# Antibody Fv variants against a Chloroflexota Asp23/Gls24 protein

The binder covered a largely helical surface, rich in alanine and bordered by an acidic loop, on an Asp23/Gls24 family envelope stress response protein from Chloroflexota. Every structure and outcome here reflects a computed view of the interface, not a laboratory measurement.

Target sequence: MNTVNNHTAIGKPAGRVLIAPRAIASIAAAAALQTDGVAGLTDPQGPPFVLPPGEARRGVDVHVHQNDLAVDVHLIVQTGRSIADVARAAQSAVRAALSFTLDLPEPTVNIRVQGVGGR

Starting Fv: VH: EVQLVQSGAEVKKPGESLKISCKGSGYTSIPYVYAWVRQMPGKGLEWMGMILLTLSLIRYSPSFQGQVTISADKSITTAYLQWSSLKASDTAMYYCARSRGSYTNEFEYWGQGTLVTVSS VL: DIVMTQTPLSSPVTLGQPASISCRSSQSLLDSKGNNRLSWLQQRPGQPPRLLIYKASNRFSGVPDRFSGSGAGTDFTLKISRVEAEDVGVYYCMQSVQNQITFGGGTKVEIK

The predicted pose of the binder on its target:
Amino acid sequence: MNTVNNHTAIGKPAGRVLIAPRAIASIAAAAALQTDGVAGLTDPQGPPFVLPPGEARRGVDVHVHQNDLAVDVHLIVQTGRSIADVARAAQSAVRAALSFTLDLPEPTVNIRVQGVGGR
Amino acid sequence: EVQLVQSGAEVKKPGESLKISCKGSGYTSIPYVYAWVRQMPGKGLEWMGMILLTLSLIRYSPSFQGQVTISADKSITTAYLQWSSLKASDTAMYYCARSRGSYTNEFEYWGQGTLVTVSS
Amino acid sequence: DIVMTQTPLSSPVTLGQPASISCRSSQSLLDSKGNNRLSWLQQRPGQPPRLLIYKASNRFSGVPDRFSGSGAGTDFTLKISRVEAEDVGVYYCMQSVQNQITFGGGTKVEIK
Repeated sequence: MNTVNNHTAIGKPAGRVLIAPRAIASIAAAAALQTDGVAGLTDPQGPPFVLPPGEARRGVDVHVHQNDLAVDVHLIVQTGRSIADVARAAQSAVRAALSFTLDLPEPTVNIRVQGVGGR
Repeated sequence: EVQLVQSGAEVKKPGESLKISCKGSGYTSIPYVYAWVRQMPGKGLEWMGMILLTLSLIRYSPSFQGQVTISADKSITTAYLQWSSLKASDTAMYYCARSRGSYTNEFEYWGQGTLVTVSS
Repeated sequence: DIVMTQTPLSSPVTLGQPASISCRSSQSLLDSKGNNRLSWLQQRPGQPPRLLIYKASNRFSGVPDRFSGSGAGTDFTLKISRVEAEDVGVYYCMQSVQNQITFGGGTKVEIK
């Protein structure tokens, strides 16, 4: 018996881990940037330019509804790459990272391809 | 076809160090989760911990935290399990298992196992 | 910590007859997306485990249709409709609703 986490113990006095939306956005951005074929992330409210490395989380919208987490990740895909394949790979990478770090089995990840770039 | 190939059987003495490996076939950019599972002789399966290969994020079972080190080299799609000082009680079969992409923690593929024998 | 209890511990079966294995969890395995995060593994003698069933009822690729999974919440069942000689081994349930994975104790299926 190798568990010390009281994961389902809601309302107990043991305390809780609270995670800021910007930390979630940073995890998602890191996973998306590690995905082959992603040129970078972009701010959905601006022109489709690749965000500087220190600002990549601005390309991620985080939505929390009761027990559900959803993120929208805004990508620029590298020129010459399959948009569909890169989007699926990024979705898989972000989902895995969020699931792994946040103890969530299948977080909702939406990929929004905002442009093609990198040459 | 997906294959996980583990390093060969080991015979060691108490106090020695050991690092065993699990090499996956396939794509280095896929966000695979690799798990290590112990099976002591005649016993069931025990989850030791897991690593998200692409970001090198690690989770340990509380029973194994501080007892072993899990690591990876994603450039060769390989996960590692390591002891700094083996004990006789570490004698067991060690399996690696791999998730399928976005379906983390559903371990679809298993290595052949590495038998570790620790005897004085 | 989610405790997984399997019954029976041993299931001797006449060749061609059905087998049924129960797995009970101490907590619900239903996730926030409505999936029961319960897997069934088979370990043949001298071999590594292999995945049979995921999300309680879905057969993994290459698994014969004589294997079926059912159940929800805390109670799950693996059935083998007609046991074949190659089905001898130990069967484990595994929960993955939490990132802290736990296994059932195993059920040995053997031909009598």

Binder residues are marked heavy or light. Numbering is sequential along each chain and follows no antibody scheme.

## 1. Heavy M50F, L57Q and I58L with light K33T

In CDR-H2, heavy M50 and L57 lay against target F100, which heavy I58 only grazed. Light K33, in CDR-L1, touched target E106 and hydrogen-bonded to target T108. Were the binder to take on all four substitutions, the predicted result would be a large loss of binding.

The candidate could not be placed reliably on the target and was dropped. Disturbed packing around target F100 was a plausible cause, but no single substitution could be blamed.

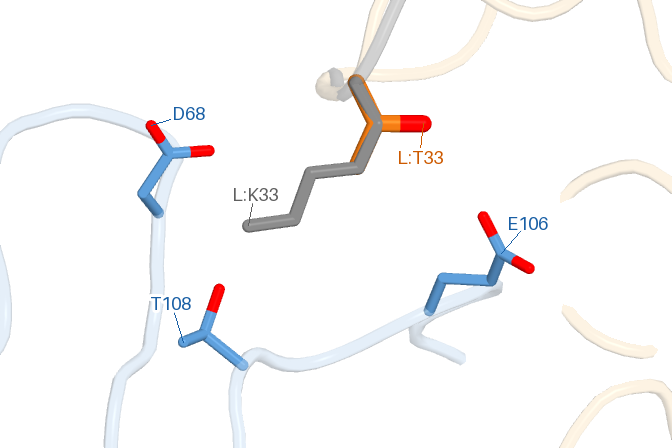
Light K33T laid onto the earlier pose, with the old side chain gray, the new one orange and target D68, E106 and T108 blue. Only one of the repeated predictions is pictured each time, with dashes for its possible hydrogen bonds; the description keeps to bonds found in a majority of the models.

## 2. Heavy R59K

Heavy R59, in CDR-H2, rested on target F100. Against the best design so far, R59K tied in predicted binding.

Lysine kept that contact, hydrogen-bonded to the target F100 backbone and formed a salt bridge with target D103. Contacts lost elsewhere, with target S92 and T108, may have offset these gains. Arginine stayed.

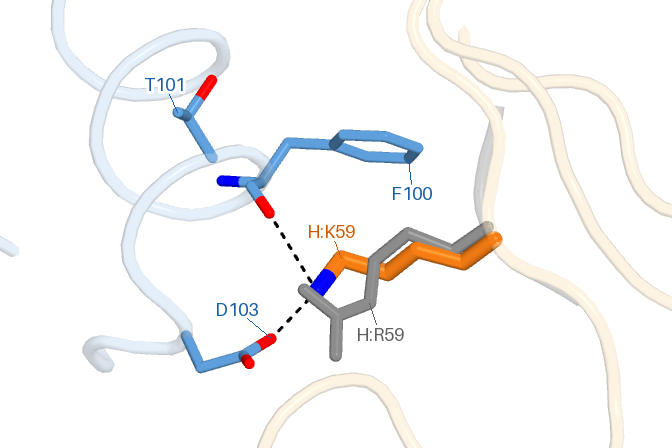
Heavy R59K beside target F100, T101 and D103.

## 3. Heavy L52I

Heavy L52, in CDR-H2, sat against target A96, A97 and F100. Modelled binding strength for the L52I candidate seemed level with the best design so far.

Isoleucine lost target A97, but heavy L55 and L57 picked it up, suggesting that neighboring hydrophobic residues could compensate. Leucine was retained.

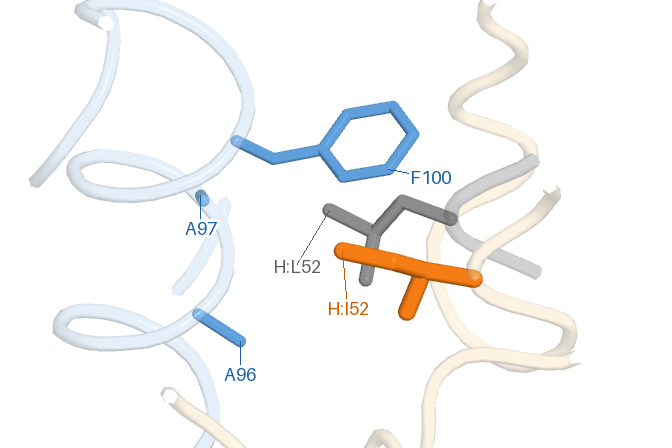
Heavy L52I with target A96, A97 and F100.

## 4. Heavy P31G

Heavy P31, in CDR-H1, pressed on helical target residues S92, A93 and A96. In simulations of the complex, the P31G candidate was predicted to bind more favorably than the best design so far, and it took that design's place.

Glycine only brushed target A93 and A96, and the pose shifted. Light K33 left target E106 for target P105 and a salt bridge with target D68, while light D31 no longer sat near the like charge of target E106. Removing the rigid ring may have let the Fv settle with better charge pairing.

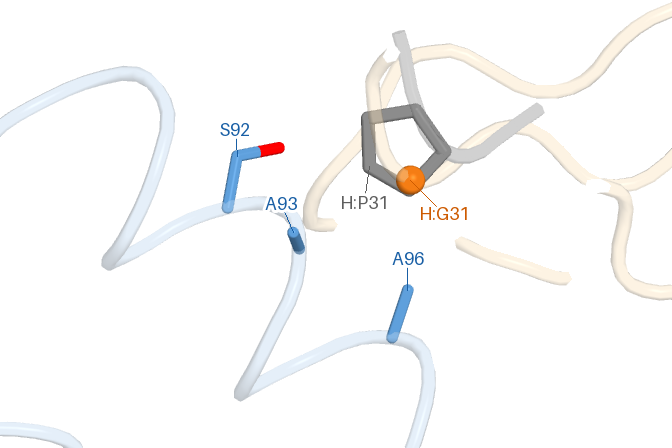
Heavy P31G near target S92, A93 and A96.

## 5. Heavy Y103G

Heavy Y103, in CDR-H3, leaned on target E106. Were the binder to take on Y103G, the expected result would be improved binding.

The glycine backbone hydrogen-bonded to target S99, and heavy T104 took over the contact with target E106. A more flexible loop may have approached the helix more easily. The substitution was carried forward.

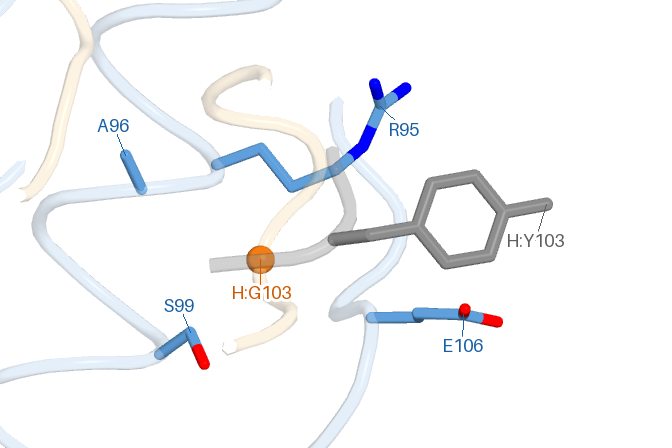
Heavy Y103G near target R95, A96, S99 and E106, with the old binder laid onto the new pose.

## 6. Heavy G31P

Heavy G31 lightly touched target S92, A93 and A96. Restoring proline, compared with the best design so far, gave a tie in computed binding.

This proline made no lasting target contact, and heavy Y32 covered those three residues instead. Heavy R59 and light N99 lost polar contacts with target D103. Proline was perhaps tolerated because it sat clear of the helix. Glycine stayed.

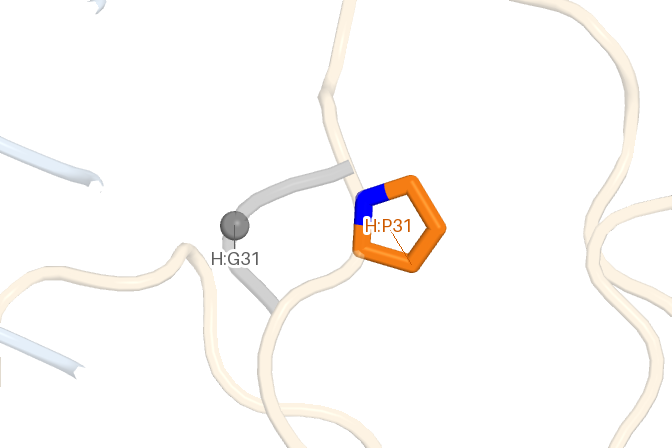
Heavy G31P, with the old binder laid onto the new pose and no target residue near enough to draw.

## 7. Light Q98G

Light Q98, in CDR-L3, only skimmed target K12 and D103. Predicted binding strength for Q98G appeared to match the best design so far.

Glycine remained marginally in touch with target D103, so the glutamine side chain had probably contributed little. The substitution was not kept.

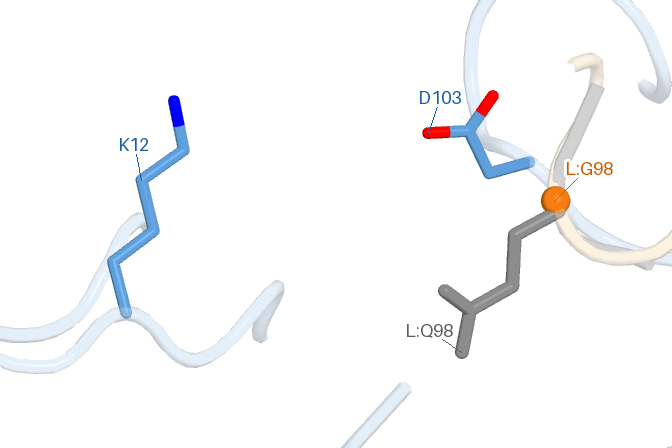
Light Q98G with target K12 and D103.

## 8. Light N99K

Light N99, in CDR-L3, hydrogen-bonded to target D103 and the backbone of target S99 and F100. In simulations, the N99K candidate was predicted to bind as favorably as the best design so far.

Lysine gave up those bonds and scarcely reached target D103. A new hydrogen bond from light K33 to the target E106 backbone may have compensated. Asparagine stayed.

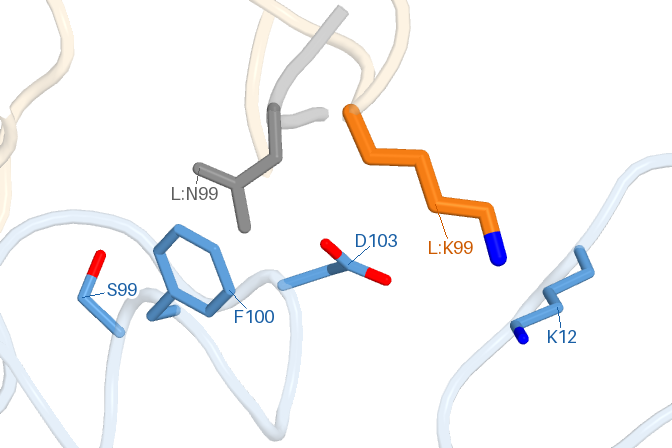
Light N99K near target K12, S99, F100 and D103.

## 9. Heavy G103S

Heavy G103 hydrogen-bonded through its backbone to target S99. Were the binder to adopt G103S, no change in binding would be expected.

Serine lost that bond and just grazed target E106. Heavy T104 now bonded to target S99 and touched target A96, possibly an even exchange. Glycine was retained.

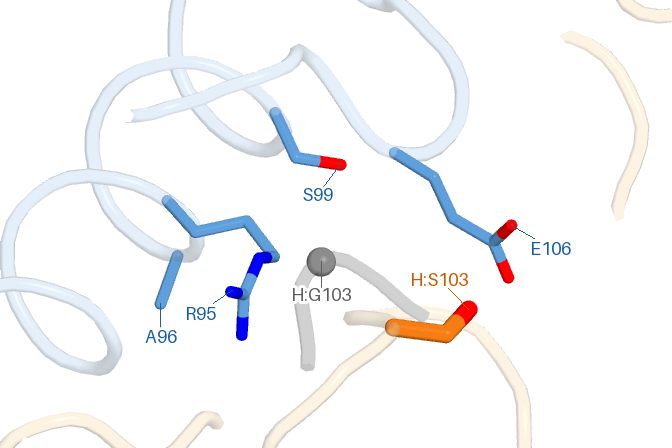
Heavy G103S with target R95, A96, S99 and E106.

## 10. Heavy G101E, S102G and G103Y with light N99Q

In CDR-H3, heavy G101 brushed target S92, heavy S102 brushed target R95 and E106, and heavy G103 bonded to target S99. Light N99 hydrogen-bonded to target S99, F100 and D103. Against the best design so far, the advantage in predicted binding went to the candidate, and all four substitutions were carried forward.

Heavy E101 rested on target S92 and heavy Y103 on target R95 and E106, while heavy G102 made only glancing contacts. Light Q99 kept the bond to the target S99 backbone and lay against target F100 and D103. Glycine at heavy 102 may have supplied the flexibility to seat its larger neighbors, although no substitution was tested alone.

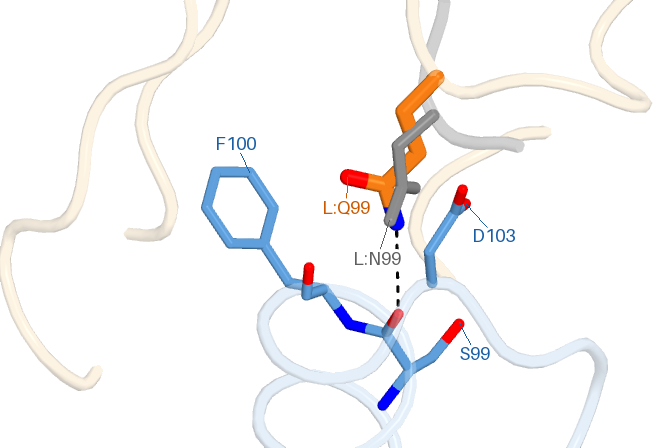
Light N99Q beside target S99, F100 and D103.

## 11. Heavy G31P

Heavy G31 still only skimmed target S92, A93 and A96. Computed binding strength for G31P in this background seemed far lower than for the best design so far.

Proline pressed on target S92 and A93, while heavy I30, T54 and L55 lost contact with target Q34, A31 and A30, respectively. The ring appeared costly when it met the helix, as in the starting design, but tolerable when clear of it, as in candidate 6. Glycine stayed.

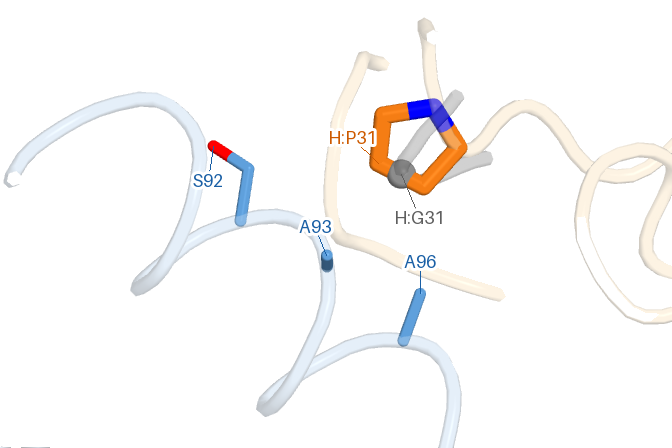
Heavy G31P with target S92, A93 and A96.

## 12. Light A56V

Light A56, in CDR-L2, had no persistent contact with the target. In simulations, the A56V candidate was predicted to bind about as well as the best design so far.

Valine made no lasting contact either, which probably explained the tie. It was not adopted.

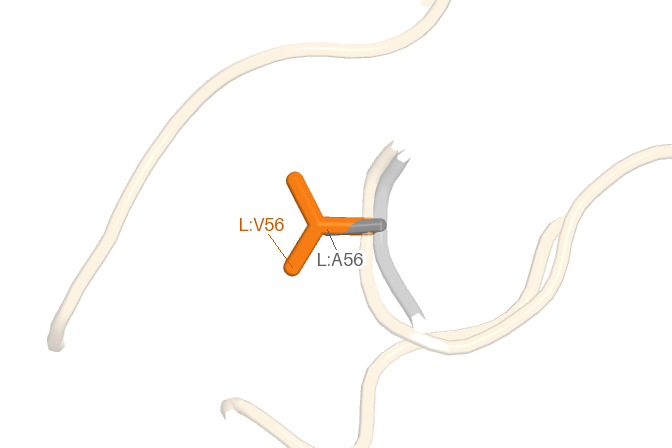
Light A56V, with no target residue close enough to show.

## 13. Light Q99W

Light Q99 bonded to the target S99 backbone and touched target F100 and D103. Were the binder to take on Q99W, predicted binding would be essentially unchanged.

Tryptophan kept only the packing against target D103. The contacts did not explain why this cost so little. Glutamine stayed.

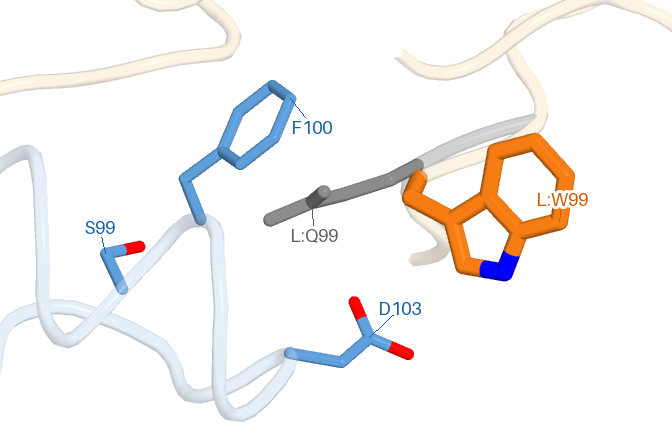
Light Q99W near target S99, F100 and D103.

## 14. Heavy T54L, L55D and E106D with light Q99N

In CDR-H2, heavy T54 touched target A31, and heavy L55 covered target A30 and A97. Heavy E106, in CDR-H3, sat near the like-charged target E106, and light Q99 contacted target S99, F100 and D103. In modelled binding, the advantage went to the best design so far, which was kept.

Heavy L54 reached target A31, Q34 and A97, but neither aspartate held a contact, and light N99 lost target F100. Replacing leucine with a charge beside nonpolar alanines was a likely cost, though it was not isolated.

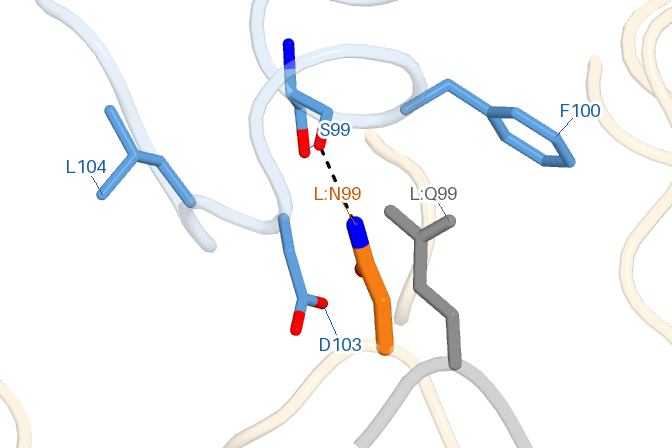
Light Q99N with target S99, F100, D103 and L104.

## The best design and what the target favored

Candidate 10 was best overall, with far better predicted binding than the start and a confidently modelled interface. Its net substitutions were heavy P31G, G101E and S102G, and light N99Q.

Final Fv: VH: EVQLVQSGAEVKKPGESLKISCKGSGYTSIGYVYAWVRQMPGKGLEWMGMILLTLSLIRYSPSFQGQVTISADKSITTAYLQWSSLKASDTAMYYCARSREGYTNEFEYWGQGTLVTVSS VL: DIVMTQTPLSSPVTLGQPASISCRSSQSLLDSKGNNRLSWLQQRPGQPPRLLIYKASNRFSGVPDRFSGSGAGTDFTLKISRVEAEDVGVYYCMQSVQQQITFGGGTKVEIK

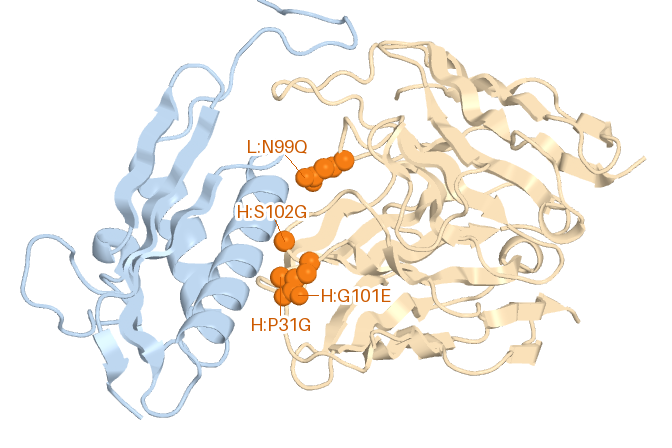
The final complex, with the target pale blue, the binder pale orange and side chains differing from the start as orange spheres.

The predictions favored hydrophobic side chains at heavy V33, M50, L52 and L57 around target F100, with heavy L52 and L55 covering nearby alanines. Polar contacts ringed this core: heavy T104 and light Q99 bonded to target S99, and heavy K74 to target Q34. Positive residues met the acidic edge, light R37 and K55 pairing with target E106 and light K33 with target D68.

The predictions also favored glycine at heavy 31 and designs with glycine at heavy 102 or 103, while light 56, 98 and 99 tolerated the single substitutions tried. They argued against proline pressed onto the helix at heavy 31 and, less certainly because those substitutions came in groups, against polar, charged or bulkier replacements in the hydrophobic core of CDR-H2.